Designing a minibinder against a bacterial Ig-like domain-containing protein

The target is a bacterial Ig-like domain-containing protein from an Elusimicrobiota bacterium.

Target sequence, possibly one domain of the protein: MVKKQTKTVVRKTKYEITIDHPKNGEVITHKAHYAVRIGTPNQGVVELSINGSEFYKCRHSVGFWWYDWHNIPQGEHILVARLVDPQKNRTLRKSEPVKCIVK

Starting minibinder sequence: SERERDEKEMRKLLKKYRKATRKLIRAAAKASESEREGVLDAAYDVYEAVMDDLVKYAVKYGLKMKLVKELLAEAKKLRELIDEIPAQ

Co-folded model of the target and the binder:
Amino acid sequence: MVKKQTKTVVRKTKYEITIDHPKNGEVITHKAHYAVRIGTPNQGVVELSINGSEFYKCRHSVGFWWYDWHNIPQGEHILVARLVDPQKNRTLRKSEPVKCIVK
Amino acid sequence: SERERDEKEMRKLLKKYRKATRKLIRAAAKASESEREGVLDAAYDVYEAVMDDLVKYAVKYGLKMKLVKELLAEAKKLRELIDEIPAQ
Repeated sequence: MVKKQTKTVVRKTKYEITIDHPKNGEVITHKAHYAVRIGTPNQGVVELSINGSEFYKCRHSVGFWWYDWHNIPQGEHILVARLVDPQKNRTLRKSEPVKCIVK
Repeated sequence: SERERDEKEMRKLLKKYRKATRKLIRAAAKASESEREGVLDAAYDVYEAVMDDLVKYAVKYGLKMKLVKELLAEAKKLRELIDEIPAQ
């Protein structure tokens, strides 16, 4: 018996989403504003959560997705981006979490 | 302590999620074409739950904590499963 045949099809529907900025461990010293940059080669809508908050829409511009983060509290923050299929309203992928430190 | 209670809870969650992941992997291997979307939906549900707990505890304890890393590893297993299941 071989189930290899049922799953031997190479799928190119892998989803990727990455927080490009800030880098994990980055120290941010400008509390008024930081432009979070998120990259994905996939179609969809990109949203960002900060410290486990609800997800907020990012804007798409110049081949990247952006979230303008204002009035940033001092301390450590955990950021996670998600890629959403807008037709099904389904999260296709979440990024690896990124930690940044705001001084 | 709160950390000891949280670590106990994370171990319970990991046991639950590992069991769910193994069940989903087996179901995906056996799924007919008509069953496939249901298995995929369940995998997305578990994946999202794992990621939510991962973020919850990463906010409290950072990304280098062993149990947080284990939740991330489980999320990666579910991500791979989702990618292997044919869509539509």

All structures and binding outcomes here are computed predictions, not measurements.

What does A29R+L63K do to the starting design, the first template? Binder A29, in helix 1, has no steady target contact, while loop residue L63 rests against target I78, P97, V98 and K99.

Prediction: The variant is a poorer predicted binder and is dropped. K63 keeps I78 and P97 and hydrogen bonds to target N24 and the P97 backbone, but loses V98 and K99. Leucine probably suits this largely nonpolar patch better, though R29, still without steady contact, could contribute.

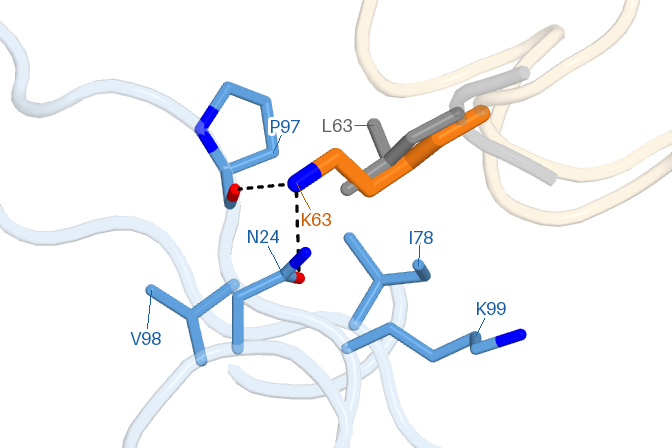
L63K beside target N24, I78 and P97, with the old side chain gray, the new one orange and target residues blue. Here and below, any dashes link polar atoms that lie close in one sampled model; only those that persist from model to model count as bonds in the text.

How does L63M+D83Q fare? It replaces the same loop leucine along with helix 3 residue D83, which touches target K14 and forms a salt bridge with R93.

Prediction: Predicted binding is much weaker, and the template stays. The variant cannot be placed reliably on the target. Glutamine removes a charge partner and methionine is more flexible than leucine, so either might be responsible.

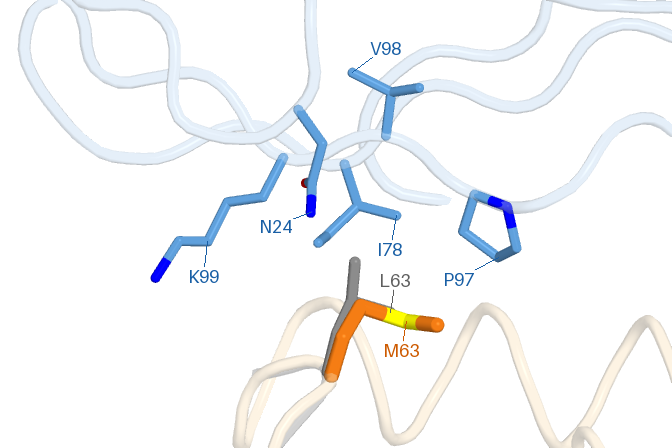
L63M, overlaid on the template's pose, near target I78, P97, V98 and K99.

What follows from E48S+V59K in helix 2? Binder E48 only grazes target T91 and K94, while V59 lies against target N51 and I78.

Prediction: This pair is far inferior by the score and is discarded. No dependable complex emerges. Lysine may be ill suited to nonpolar I78, and both replacements make the binder more positive against a basic surface.

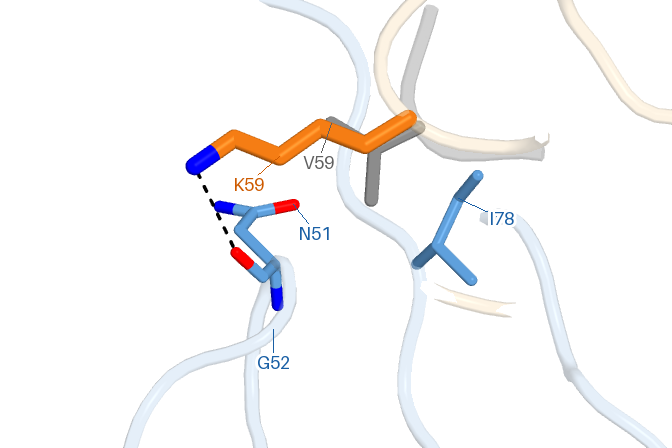
V59K with target N51, G52 and I78.

What about A43V+P86Y? Neither binder A43 in helix 2 nor P86 in helix 3 touches the target steadily.

Prediction: Predicted binding is stronger, and this variant becomes the template. Y86 meets target Y15, while V43 makes no steady contact. Elsewhere, binder Y44 gains a hydrogen bond to the target L92 backbone, and binder Y47 loses its packing against R93. The new aromatic contact is a plausible cause, but neither replacement is tested alone.

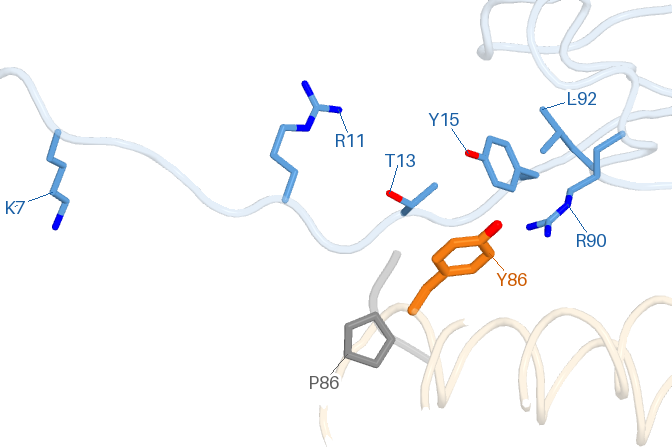
P86Y among target T13, Y15, R90 and L92.

How does Y44Q+L54A compare? In helix 2, Y44 lies across target R90 and L92 and bonds to the L92 backbone, while L54 touches target P97.

Prediction: The pair is predicted to weaken binding and is not kept. Q44 only brushes target R90, T91 and L92, and A54 loses P97. New contacts, including a salt bridge from binder D45 to R90, apparently cannot make up for shrinking two packing side chains.

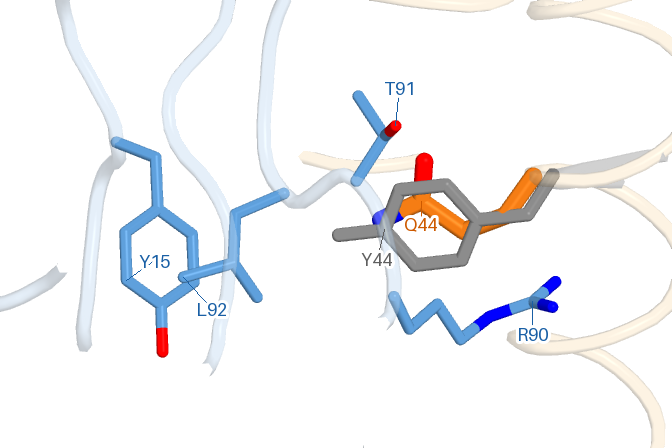
Y44Q near target R90, T91 and L92.

What happens with L72F+K76E in helix 3? Binder L72 scarcely reaches target P97, and K76 forms a salt bridge with target E96.

Prediction: The result is a much poorer predicted binder, so the template stands. F72 settles against E96 and P97, but E76 now puts a negative charge beside E96. Repulsion probably outweighs the added packing, although the two effects are not separated.

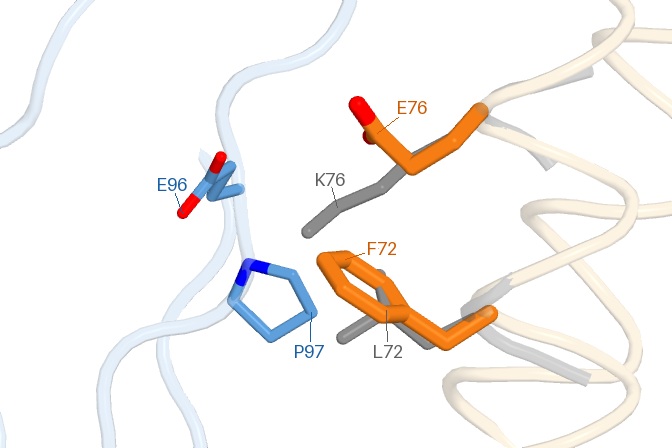
L72F+K76E opposite target E96 and P97.

What does Y44K do? It exchanges the binder tyrosine that covers target R90 and L92 for a flexible, positive side chain.

Prediction: Predicted binding is far weaker, and Y44 stays. K44 finds no steady partner, and binder L54 loses target P97. Lysine probably lacks the flat surface this site favors and may be repelled by R90.

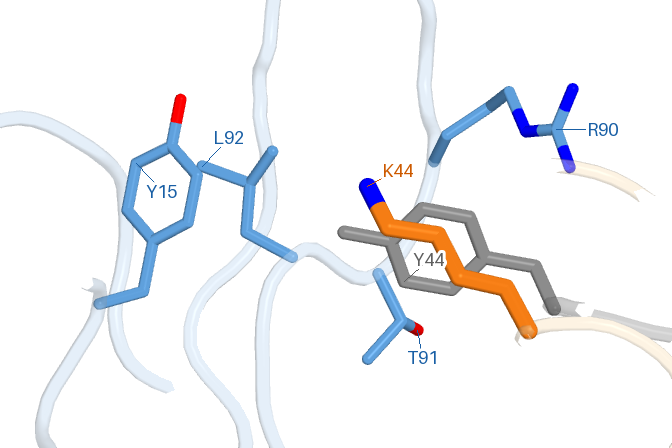
Y44K beside target Y15, R90 and L92.

How does K76D fare? The binder lysine it replaces pairs with target E96.

Prediction: It is predicted to weaken binding greatly and is set aside. D76 sits near the like charge of E96, and binder Y44 and A58 lose packing against target L92 and I78. With the earlier glutamate variant, this suggests that an acid here turns a useful attraction into repulsion.

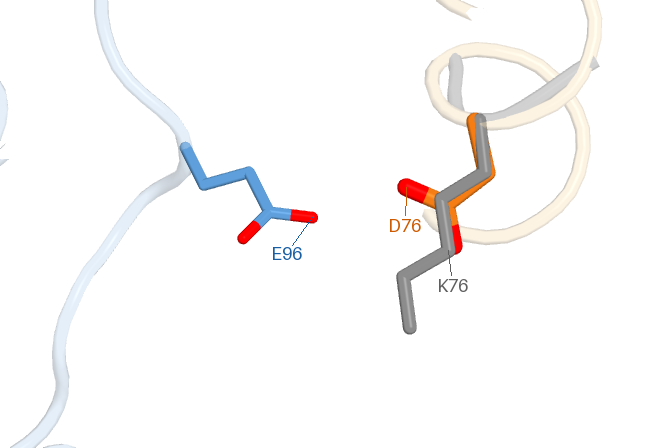
K76D and target E96, with the template overlaid on the variant's pose.

What is the effect of Y44F? Binder Y44 packs against target R90 and L92 and hydrogen bonds to the L92 backbone, and phenylalanine lacks only its hydroxyl.

Prediction: The variant is inferior by the score, leaving the template unchanged. F44 retains both packing contacts but not the hydrogen bond. The setback is smaller than with lysine, suggesting that ring and hydroxyl each contribute.

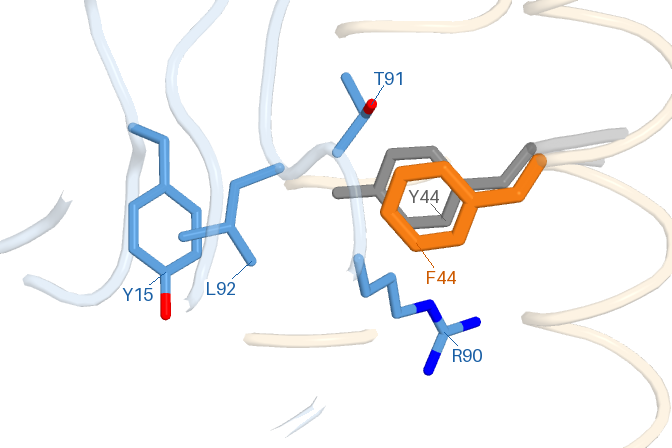
Y44F with target R90, T91 and L92.

What comes of R79D+Y86E in helix 3? Binder R79 leans on the similarly charged target R93 and forms a salt bridge with E96, while Y86 touches target Y15.

Prediction: Predicted binding is weaker, and neither replacement is kept. D79 gains a salt bridge with R93 in place of the one with E96, but E86 hardly reaches Y15. Losing the aromatic contact may cost more than the new charge pair returns.

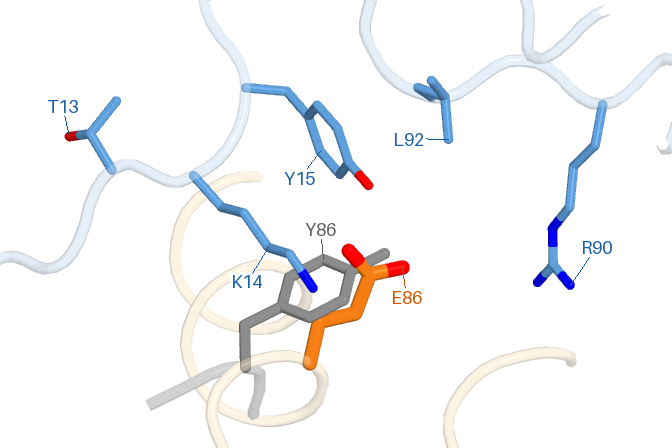
Y86E near target T13, K14 and Y15.

How does Y47F+E48L compare? In helix 2 of the template, Y47 hydrogen bonds to the target K94 backbone, while E48 touches and hydrogen bonds to target T91 and forms a salt bridge with K94.

Prediction: This variant is far inferior by the score and is dropped. Its position on the target is too uncertain to read contacts from. Both replacements remove polar links, and this pair alone cannot show which matters.

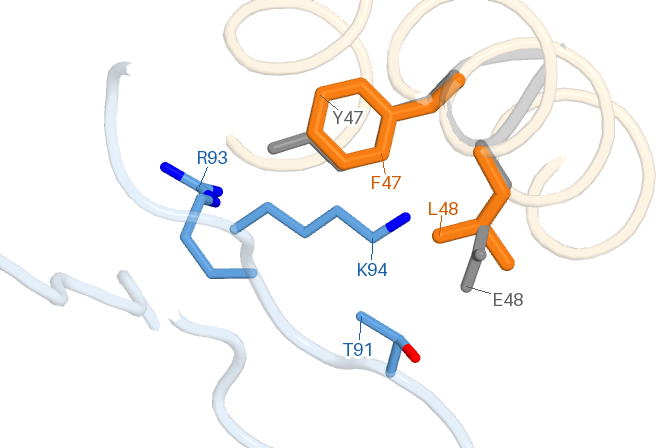
Y47F+E48L, overlaid on the template's pose, with target T91, R93 and K94.

What does M51L do? Binder M51, in helix 2, lies against target K94.

Prediction: Predicted binding is much weaker, so M51 remains. No trustworthy bound arrangement is available to explain why. Both side chains are nonpolar, so shape may matter, with branched leucine unable to fit where slender methionine does.

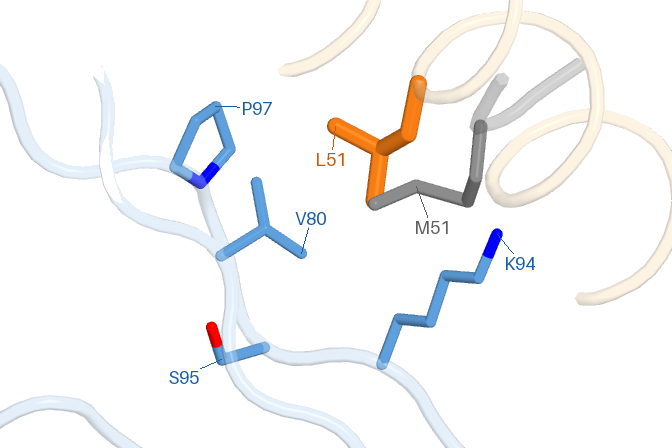
M51L among target V80, K94, S95 and P97.

What about E48L alone? It removes the binder glutamate that hydrogen bonds to target T91 and pairs with K94.

Prediction: The replacement is predicted to strengthen binding and joins the template. L48 packs against T91 and K94. Their carbon atoms may offer a better return than polar bonds that must compete with water. This also points to Y47F, and probably its lost backbone hydrogen bond, as the trouble in Y47F+E48L.

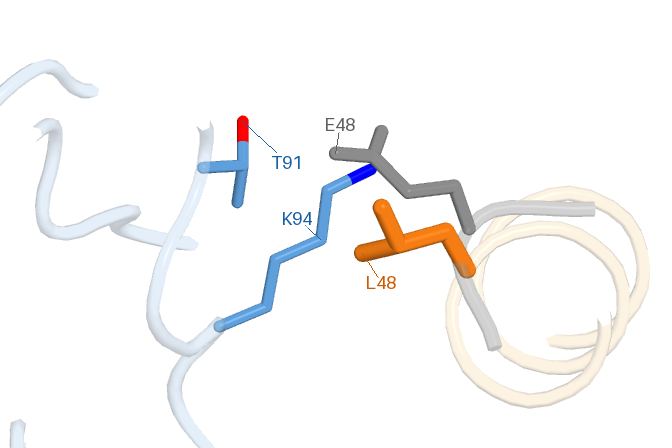
E48L beside target T91 and K94.

How does Y47L fare on this template? Binder Y47 makes a hydrogen bond to the backbone of target K94.

Prediction: The variant is a far poorer predicted binder and is discarded. L47 only skims target R93, and the binder shifts: its E37, L40 and D41 meet target K12, while its Y44 and M51 lose L92 and K94. As the phenylalanine variant also suggests, the tyrosine hydroxyl may hold helix 2 in position along the target strand.

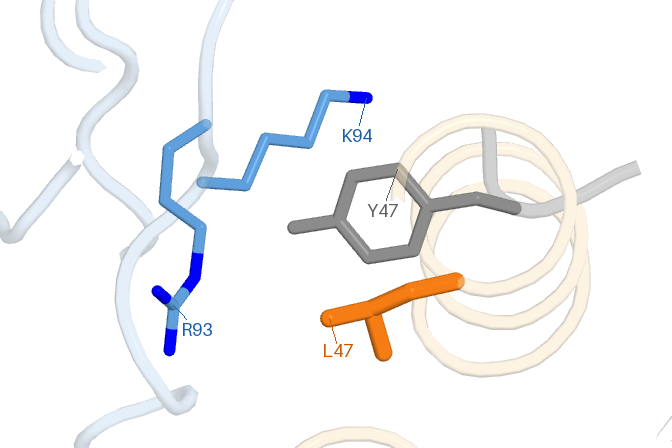
Y47L near target R93 and K94.

What happens with R79E? In the current template, binder R79 rests against target R93, placing two positive charges close together.

Prediction: The variant is superior by the score and becomes the template. E79 keeps the packing and forms a salt bridge with R93, while binder D83 gains contact with target K14. Turning repulsion into attraction is the likely reason. Aspartate made the same bridge, so Y86E may explain the setback with R79D+Y86E, though R79D is never tested alone.

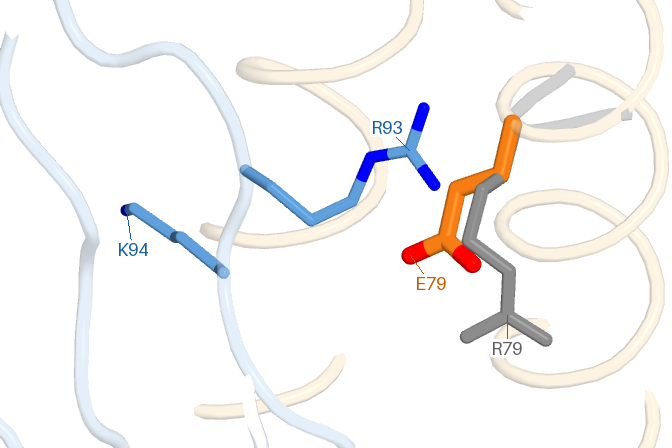
R79E with target R93 and K94.

What is the effect of A58L? The small binder residue A58, in helix 2, sits against target I78.

Prediction: It is predicted to weaken binding sharply, and alanine is retained. The modelled complex is too uncertain to show new contacts. Leucine may simply be too large where the helix already lies close to the target.

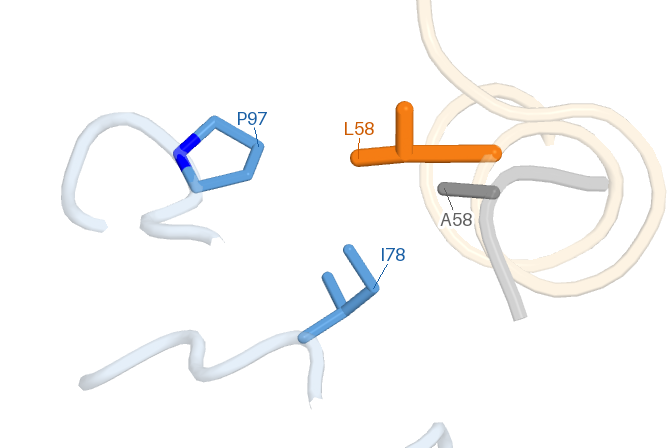
A58L beside target I78 and P97.

How does L40K+K76R compare? Binder L40, in helix 2, lightly brushes target R90, and binder K76 has its salt bridge with target E96.

Prediction: Predicted binding is far weaker, and the template stays. R76 preserves the bridge and K40 has no steady contact, so the contacts do not explain a loss this large. An added positive charge near R90 or the bulkier arginine could be responsible.

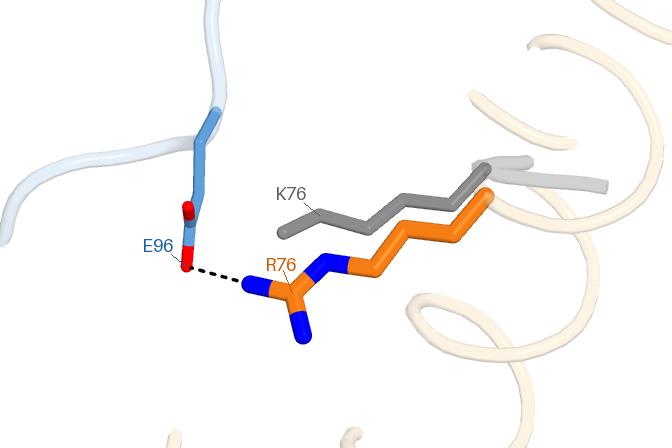
K76R opposite target E96.

The best design overall carries A43V+E48L+R79E+P86Y and is a far better predicted binder than the start, with a confidently modelled interface.

Its sequence: SERERDEKEMRKLLKKYRKATRKLIRAAAKASESEREGVLDAVYDVYLAVMDDLVKYAVKYGLKMKLVKELLAEAKKLEELIDEIYAQ

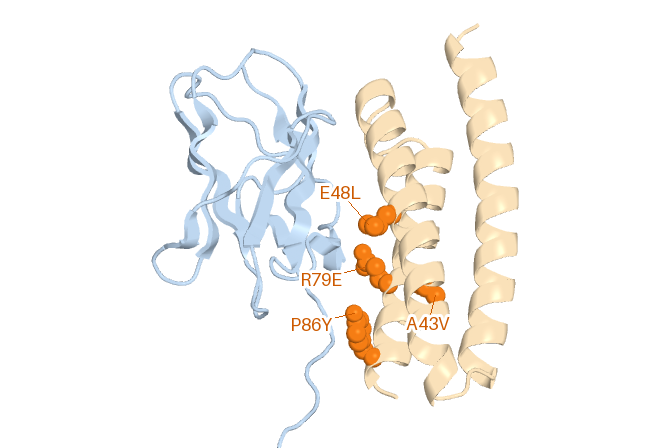
The whole final complex, with the target pale blue, the binder pale orange and the side chains of A43V+E48L+R79E+P86Y as orange spheres.

What does this target want from a binder?

The predictions favor tyrosines at binder positions 44 and 47, which combine packing with hydrogen bonds to the target backbone at L92 and K94. They also favor closely fitted nonpolar side chains: leucine at 48 against target T91 and K94, methionine at 51 against K94, and small alanine at 58 against I78. Binder L54 and L63 near target P97, and Y86 against target Y15, look useful too, though that evidence comes from paired replacements.

In helix 3, the predictions favor locally matched charges, with lysine at 76 facing target E96, glutamate at 79 facing R93, and probably aspartate at 83 beside it. They argue against acids at 76, extra bulk at 58, leucine at 51 and the loss of the hydroxyl at 44 or 47. Every variant that adds a lysine along this largely basic target surface, at binder position 40, 44, 59 or 63, is also a poorer predicted binder, although only Y44K is tested alone.